The target is a dihydrofolate reductase family protein from Flavobacterium.

Target sequence: MRKLKLQMNITIDGFVGGENGELDWMLQETDTKHIEYLNSITENTDMILLGRNMAQISIPHWQKASENTSENSETDFAKFFTETLKVVFSKTLKNIEGKNTVLENGNLKHAVEQLKTQSGLDIMVYGGAQFVSSLISENLIDELNLFVHPVSLGKGLPIFKSESKYKLAKAAFYSNGIVLHKYVKS

Starting binder sequence: EELSLRERAVSFLRKFFSSSSSSKLSRAFAAIASDGDNDDDDDAIALLKEFQSKKGAASPFSFLFAIFF

The predicted pose of the binder on its target:
């Protein structure tokens, strides 16, 4: 079965953003090994899941960025995102535009389980908080790639809202102070 | 000399969130980050789509970069 993988930046106290979506707490410094790990995840991916608001903004943004001929990590990601099948989950949208984009308006758990039974590579999700929280609550995420920043917010947008148990598959720290926590279902 | 994409994105977000937490654009970023399945956010989403089409608009890129990287 195909794996659904999460990639998100998170604080040490479990928030993926401030209460109003603030992301200014993130570290500025880059690390080559961190970027290489992100690339390794995308190499085995042929499908992306998106929530309602994330899809409407990210799809046209990355499609425009993919038209840039400069070769860098941002342009490479934009090409990957644009060319990869995107499944947008919403019961309130009537339609969604974009290259390689389809709308899913059915039951979340059933639809995701059906996608996992199809042949192919793995499936990625990047946010946002409520969509990811719904996937976690339905026990649908097979692999968590959490990039833990050395910051505590005290309050913010959570993605974990109930007790869940995982197995550590990999841990790594980077020169910028970010720590990778890779968890899989136990 | 030149700042990396990450450095520019985070620098913008730090300045933006320190000075404009109640703006229409700030509420639009909140709508993306929370990503609820309802149409209450449609006016904020429409604003961001309009902003994306403008020349030299860095703020949607900075926010999306922070989400995906």
């Amino acid at each position: 079965m195909r794996k659904l993988k999460l990639q998100m930046n998170i604080t040490i106290d479990g928030f993926v953003g401030g209460e109003n979506g603030e992301l200014d707490w993130m570290l500025q410094e880059t690390d080559t090994k961190h970027i290489e790990y992100l690339n390794s995840i995308t190499e085995n991916t042929d499908m992306i899941l998106l929530g309602r608001n994330m899809a409407q903004i990210s799809i046209p943004h990355w499609q425009k960025a993919s038209e840039n001929t400069s070769e860098n990590s941002e342009t490479d990601f934009a090409k990957f995102f644009t060319e990869t099948l995107k499944v947008v989950f919403s019961k309130t949208l009537k339609n969604i535009e974009g290259k390689n984009t389809v709308l899913e308006n059915g039951n979340l758990k059933h639809a995701v389980e059906q996608l996992k039974t199809q042949s192919g590579l793995d499936i990625m999700v990047y946010g946002g908080a409520q969509f990811v929280s719904s996937l976690i609550s339905e026990n649908l995420i097979d692999e968590l790639n959490l990039f833990v920043h050395p910051v505590s917010l005290g309050k913010g947008l959570p993605i974990f809202k109930s007790e869940s148990k995982y197995k550590l598959a990999k841990a790594a720290f980077y020169s910028n102070g970010i720590v990778l926590h890779k968890y899989v279902k136990s | 000399e030149e700042l990396s994409l990450r450095e520019r994105a985070v620098s913008f977000l730090r300045k933006f969130f320190s000075s404009s937490s109640s703006s229409k654009l700030s509420r639009a970023f909140a709508a993306i980050a929370s990503d609820g399945d309802n149409d209450d956010d449609d006016d904020a989403i429409a604003l961001l789509k309009e902003f994306q089409s403008k020349k030299g608009a860095a703020s949607p890129f900075s926010f999306l970069f922070a989400i995906f990287f």

Every structure here was predicted by computer, and every effect on binding was judged from those predictions; nothing was measured, so whether any of these designs binds is unknown.

## Trial 1: S4V/R6K/A31P/D37E

The starting design was the first parent, the design each candidate is built from and compared with. Four binder residues changed at once. S4 had no steady contact with the target. R6, in helix 1, hydrogen-bonded to the backbone of the target's L27 and lay against Q28 and T30. The backbone of A31, in helix 2, bonded to N53, while D37, in a loop, bonded to S90, T92 and the backbone of K91.

The calculation strongly disfavored this candidate, and the parent stayed. The binder could no longer be placed with confidence, so no new contacts can be read. Proline fits poorly inside a helix, which makes A31P a suspect, but the four replacements were never separated.

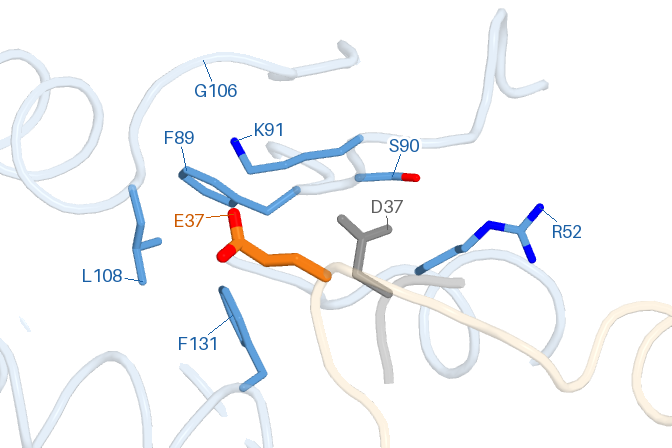
Close-up of D37E, with the old side chain in gray, the new one in orange and target residues, including R52, S90 and K91, in blue. In every panel, a dashed line is a polar contact in that particular model; the text counts only contacts that most of the models share.

## Trial 2: E7Q/F61L/I67M/F68L

Three of these replacements fell in helix 4. There, F61 touched the target's H61 and E74, I67 touched M54, and F68 sat among M54, S58, W62, F77, F81 and Y126, with its backbone bonded to Q7. In helix 1, E7 met Q28.

The candidate came out level with the parent in the prediction, so it was not carried forward. L68 kept M54 and gained L23 but gave up the rest of its old surroundings. M67 moved to M26 and N9, L61 turned to I57, and the unchanged F65 picked up I57, S58 and the target's H61. These new nonpolar contacts may have offset the lost ones.

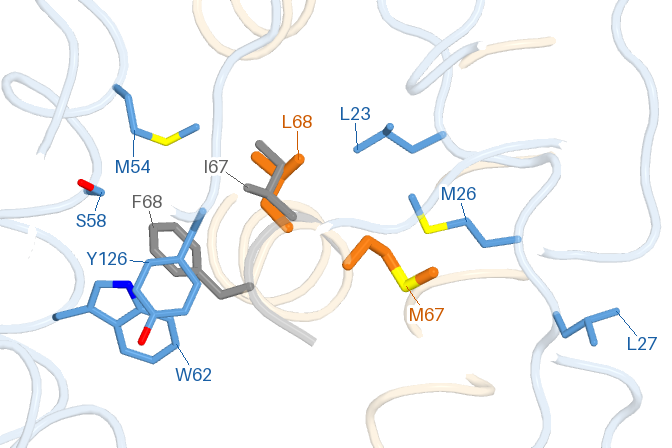
Close-up of F68L and I67M beside the target's L23, M26, M54, W62 and Y126.

## Trial 3: N38S/F63Y/A66L

N38, in a loop, made only faint contact with the target's R52 and T92. F63 rested on L23. A66 touched L23 and M26, and its backbone bonded to N9.

This candidate is favored by the calculation, and all three replacements were carried into a new parent. Y63 kept L23 and added contact with G21, including a hydrogen bond from its side chain to the G21 backbone. The backbone of S38 now bonded to R52. L66 held the same partners as the alanine. A larger nonpolar side chain suits L23 and M26, and tyrosine's hydroxyl allows a bond phenylalanine cannot make, though the prediction does not divide the gain among the three.

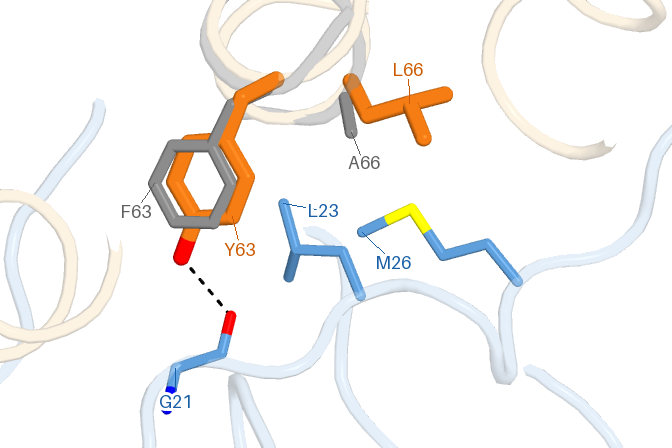
Close-up of A66L and F63Y with the target's G21, L23 and M26.

## Trial 4: A30G/D35L

A30, in helix 2, touched the target's N20. D35, in the loop that follows, was far busier: its side chain bonded to the backbone of R52, N53, M54 and G128, and it also lay against G51.

The pair is strongly disfavored by the calculation, and the parent was kept. No confident placement of the binder remained. Leucine cannot form the hydrogen bonds that D35's side chain made, a likely part of the loss. Glycine also tends to loosen helices, so A30G cannot be cleared.

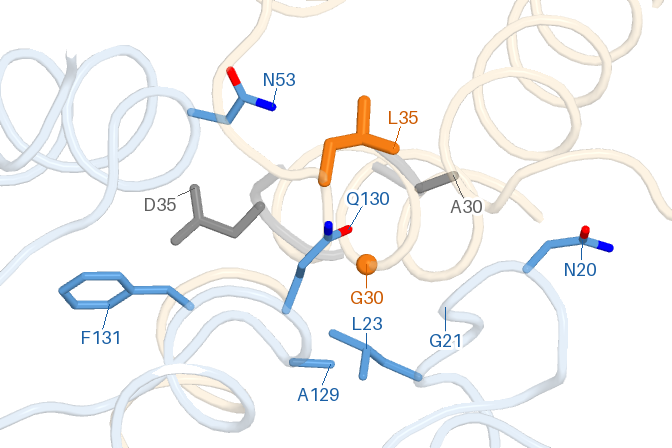
Close-up of D35L and A30G near the target's N20, G21, N53 and Q130.

## Trial 5: F65R/L66E

Both positions are in helix 4. F65 had no steady contact in this parent, while L66, gained in trial 3, covered the target's L23 and M26.

Together the replacements are expected to hurt binding, by a plain margin, and the parent stayed. R65 did find a partner, forming a salt bridge with E74. E66 kept its backbone bond to N9 and its contact with M26 but lost L23. A charged side chain is a poor match for those nonpolar neighbors, and the new salt bridge apparently did not make up for it.

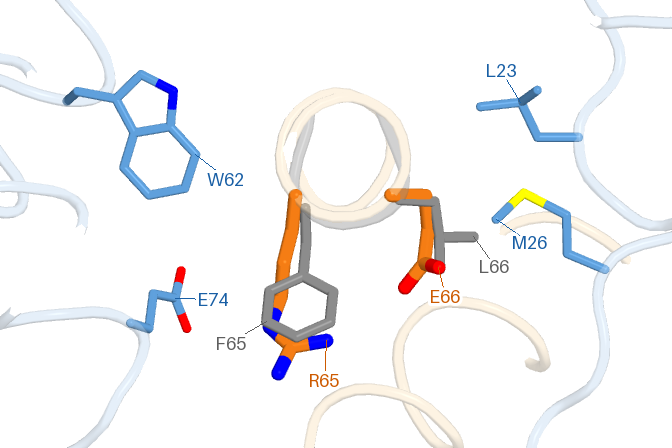
Close-up of L66E and F65R with the target's L23, M26, W62 and E74.

## Trial 6: I32L/F61R

I32, in helix 2, nestled against the target's M54 and I57. F61, in helix 4, touched the target's H61 and E74.

The candidate came out ahead in the prediction, and both replacements were carried forward. L32 held the same two contacts. R61 stayed against the target's H61 and formed a salt bridge with E74, a natural pairing of opposite charges. Elsewhere, S34 gained a hydrogen bond to Q130, and D39 a salt bridge with R52. Which replacement mattered more is not known.

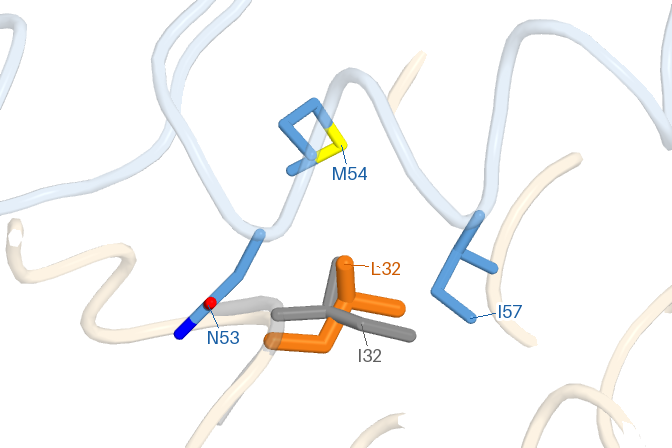
Close-up of I32L with the target's N53, M54 and I57.

## Trial 7: D42E/I67L

D42, in helix 3, formed a salt bridge with the target's R52. I67, in helix 4, touched L23 and M54.

The prediction put this candidate on a par with the parent, which was retained. E42 kept the salt bridge and L67 kept both nonpolar contacts, as might be expected when charge and greasy character are preserved. Two neighbors did loosen their hold on R52: D35 lost its bond to that residue's backbone, and D37 lost its salt bridge.

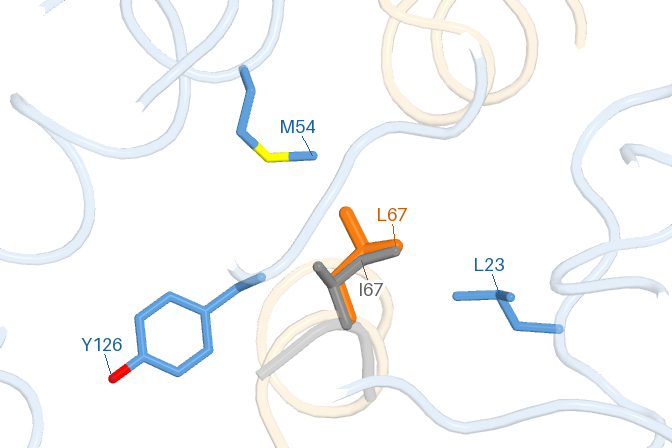
Close-up of I67L with the target's L23, M54 and Y126.

## Trial 8: R14Y/D35K/D37E/D39W

R14, in helix 1, bonded to the backbone of the target's D24 and M26. D35 held its cluster of backbone bonds around R52 to M54 and at G128. D37 now had a salt bridge with R52 besides its bonds to S90, T92 and the K91 backbone, and D39 had a salt bridge with R52 too.

The calculation disfavored this candidate by a wide margin, and the parent stayed. Confidence in the binding pose was lost, leaving no contacts to interpret. Two of the replacements removed negative charge near the positively charged R52, a plausible cause, but four changes at once hide the individual effects.

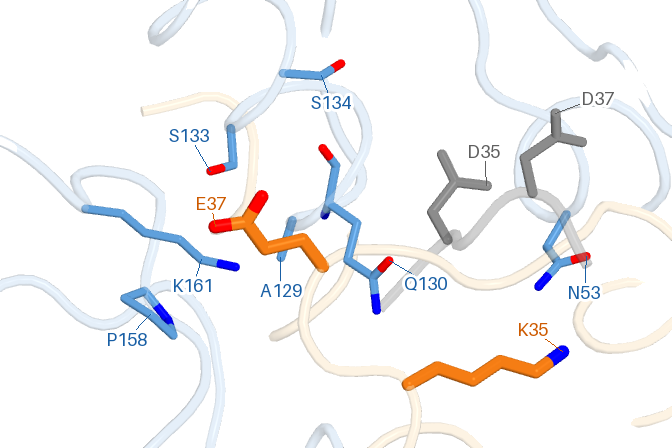
Close-up of D35K and D37E, with the variant laid onto the earlier design's pose, near the target's N53, A129 and Q130.

## Trial 9: E7Y/F68Y/F69T

E7 touched the target's Q28. F68 filled its site among M54, S58, W62, F77, F81 and Y126. F69, near the end of the chain, met S73, E74 and F77.

No real change is expected from this candidate, so the parent held its place. Y68 kept every contact and added a hydrogen bond to S58. T69 kept only F77, and the salt bridges from D37 and D39 to R52 disappeared. Tyrosine keeps the aromatic ring, which probably explains why it fits here; its extra bond may have been offset by losses elsewhere.

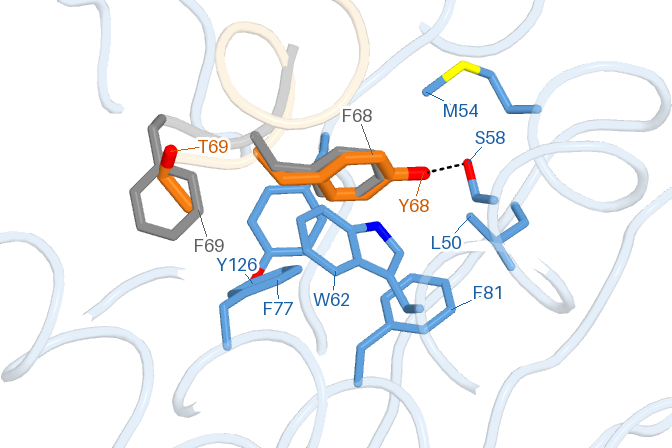
Close-up of F68Y and F69T with the target's M54, S58, W62, F77 and F81.

## Trial 10: F17L/F29N/F68R

F17, in helix 1, lay against the target's E22 and D24. F29 barely reached N20. F68 was again the residue surrounded by M54, W62, F77, F81 and Y126.

This candidate is strongly disfavored by the calculation, and none of it was kept. The whole binder shifted. R68 touched only M26 beyond its backbone bond to Q7, and L17 lost steady contact, although N29 gained bonds to the backbone of N20 and G21. A positive charge is badly suited to a largely nonpolar, aromatic site, the likeliest reason for the drop, though F17L may have contributed.

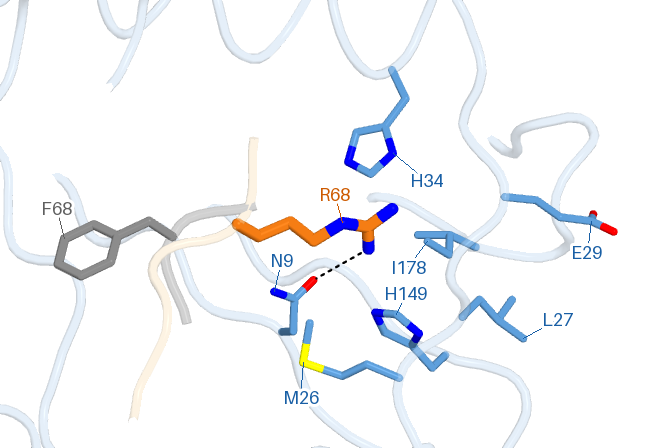
Close-up of F68R with the target's N9, M26, L27 and H34.

## Trial 11: A30L/A31L/F65L

A30 touched the target's N20, and the backbone of A31 bonded to N53. F65 now rested on E74.

The triple replacement came out plainly behind in the prediction, and the parent stayed. Yet the altered positions kept their contacts, and L30 even added L157. The visible losses lay elsewhere: R6's bond to the L27 backbone and S34's side-chain bond to Q130. The contacts do not clearly explain the result.

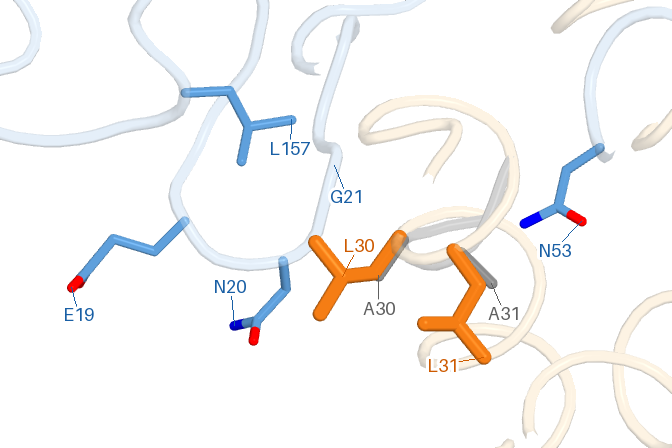
Close-up of A30L and A31L with the target's N20, G21, N53 and L157.

## Trial 12: F17L/A31F/I45V

F17 touched the target's E22 and D24, and A31's backbone bonded to N53. I45, in helix 3, met N53, Q56 and I57.

The calculation strongly disfavored the set, leaving the parent in place. L17 and F31 preserved their listed contacts, but V45 lost I57, as its smaller side chain might suggest. R14 also lost the M26 backbone and Q28, and S34 lost its side-chain bond to Q130. These losses seem modest beside so large a drop.

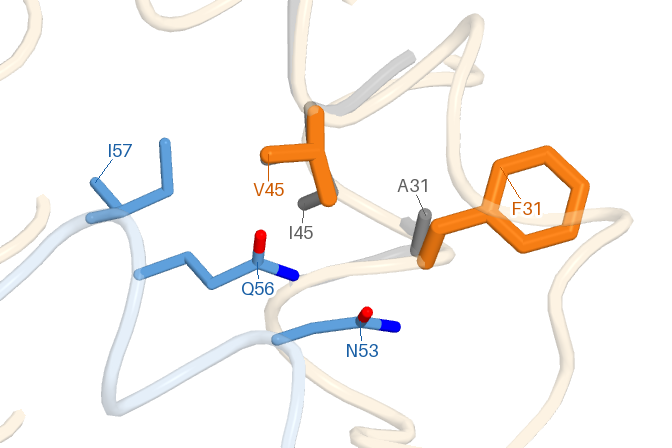
Close-up of I45V and A31F with the target's N53, Q56 and I57.

## Trial 13: R14N/Q52H

R14 bonded to the backbone of the target's D24 and M26 and lay along D24 and Q28. Q52, in helix 3, bonded to the backbone of I57.

This candidate is expected to hurt, by a plain margin, and was set aside. N14 made only faint contact with D24 and Q28, while H52 exchanged the I57 backbone for the target's H61. Asparagine is shorter than arginine and lacks its positive charge, a likely handicap beside the acidic D24. The share due to Q52H is unknown.

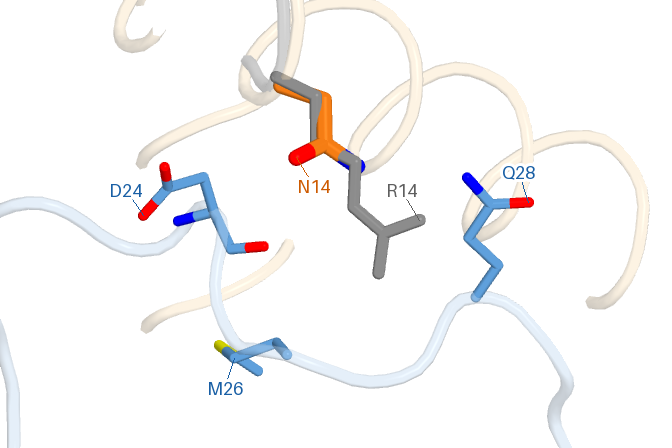
Close-up of R14N with the target's D24, M26 and Q28.

## Trial 14: E7Q/R14K/A33L/D39E

E7 touched the target's Q28, and R14 held D24, M26 and Q28. A33, in helix 2, contributed a backbone-to-backbone bond with A129. D39 had its salt bridge with R52.

The candidate is favored by the calculation, and all four replacements entered a new parent. L33 kept the backbone bond and gained contact with G21, L23 and L157. K14 still bonded to the D24 backbone but lost M26 and Q28, Q7 kept Q28, and E39 barely reached R52. The new nonpolar contacts make A33L the most visible improvement, but the prediction does not isolate it.

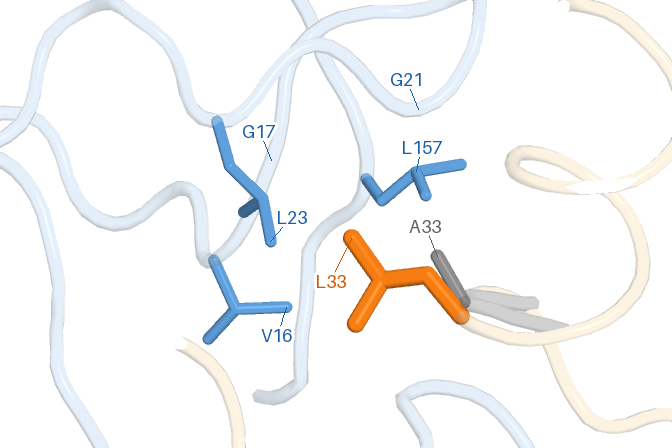
Close-up of A33L with the target's V16, G21, L23 and L157.

## Trial 15: L13F/Y63K

L13, in helix 1, touched the target's D24. Y63, carried since trial 3, bonded to the G21 backbone and lay against G21 and L23.

The pair fell far behind in the prediction, so the parent remained. F13 kept D24, and K63 kept its bond to G21's backbone and its contact with L23. Nearby, K14 lost the D24 backbone, and F17 let go of G21 and D24. Losing tyrosine's aromatic ring beside L23 may have hurt, but L13F is not ruled out.

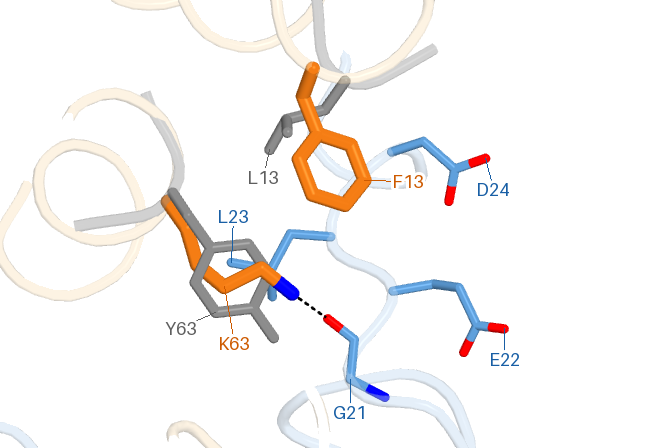
Close-up of Y63K and L13F with the target's G21, E22, L23 and D24.

## Trial 16: L5I/S21Y/D37Y/L66W

L5 made slight contact with the target's N72, S73 and E74, and S21 made none. D37 had its salt bridge with R52 and its bonds to S90, T92 and the K91 backbone. L66 covered L23 and M26.

The calculation again returned a large drop, and the parent was kept. Y37 touched R52 and T92 but lost the salt bridge and every hydrogen bond. W66 kept its partners, while R6 and K14 lost their bonds to the backbone of L27 and D24. Tyrosine lacks the negative charge that R52 favored, a likely factor among four.

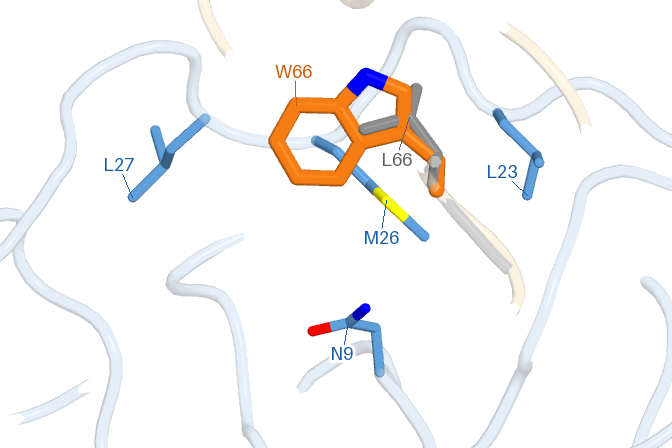
Close-up of L66W with the target's N9, L23, M26 and L27.

## Trial 17: S34F/F65Y

S34, in helix 2, bonded to the target's Q130 through both backbone and side chain. F65 rested on E74.

The pair scored level with the parent, which was retained. F34 kept the backbone bond and replaced the side-chain bond with contact against Q130; Y65 stayed on E74. The surviving backbone bond may explain why position 34 tolerated the change.

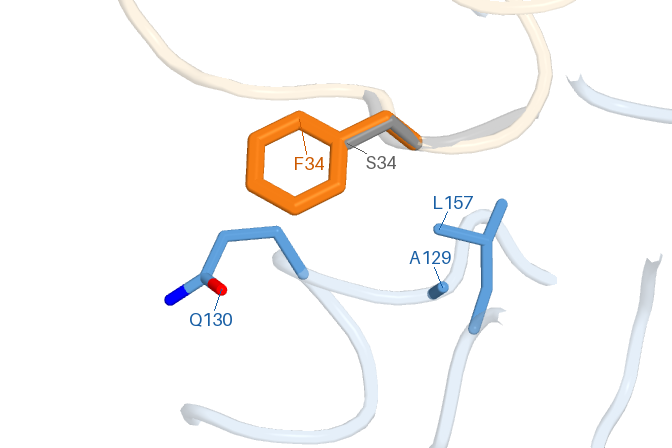
Close-up of S34F with the target's A129, Q130 and L157.

## Trial 18: S22N/K49Q

S22, in a loop, had no steady contact with the target. K49, in helix 3, touched Q56.

Again the prediction showed no meaningful difference, and the parent stood. N22 still made no steady contact, and Q49 only grazed Q56 and I57. Neither position seems to carry much of the modelled interface.

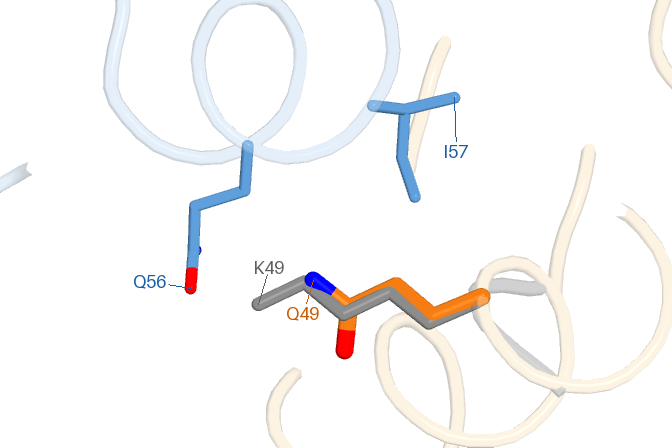
Close-up of K49Q with the target's Q56 and I57.

## The best design

The overall best is the candidate from trial 14, predicted to be far better than the start. It carries E7Q, R14K, I32L, A33L, N38S, D39E, F61R, F63Y and A66L.

Final binder sequence: EELSLRQRAVSFLKKFFSSSSSSKLSRAFAALLSDGDSEDDDDAIALLKEFQSKKGAASPRSYLFLIFF

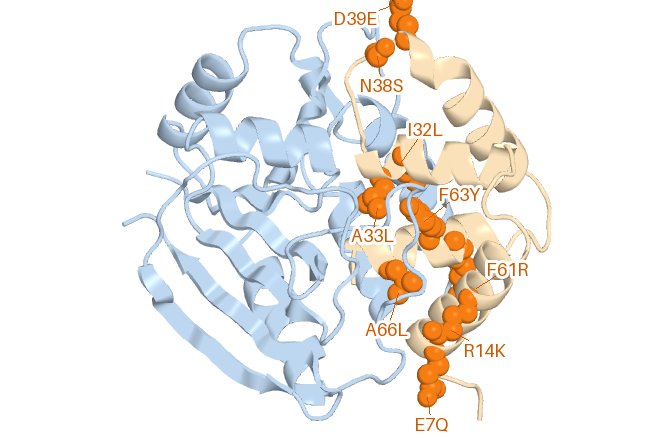
The whole final complex, with the target in pale blue, the binder in pale orange and the side chains that differ from the start as orange spheres.

## What this target wants from a binder

The predictions favor nonpolar side chains facing the target's L23, M26, M54 and I57. Leucine at binder positions 32, 33 and 66 came in with favored candidates. Position 67 accepted leucine or methionine without a clear change. Glutamate at 66 appeared in a disfavored pair, and tryptophan there in a strongly disfavored set, so a nonpolar residue of moderate size looks safest.

Position 68 needs a nonpolar or aromatic side chain: leucine and tyrosine were both tolerated, while the candidate with arginine dropped sharply. At 63, tyrosine is the best supported choice, as it joins an aromatic ring to a bond with the G21 backbone.

Around the target's R52, the predictions favor acidic residues. Aspartate looks important at 35 and 37, since every candidate that replaced either one fell far behind, though always with other changes present. Even glutamate at 37 appeared only in failed sets. Positions 39 and 42 were more forgiving, with glutamate accepted at both.

Positive charge suits position 14, near D24, and position 61, near E74. At 14, lysine served, while asparagine and tyrosine came only with disfavored candidates.

Finally, avoid disturbing helix 2 at positions 30 and 31, where every replacement tried belonged to a disfavored candidate, even though the contacts do not always show why. Positions 22 and 49 appear to matter little.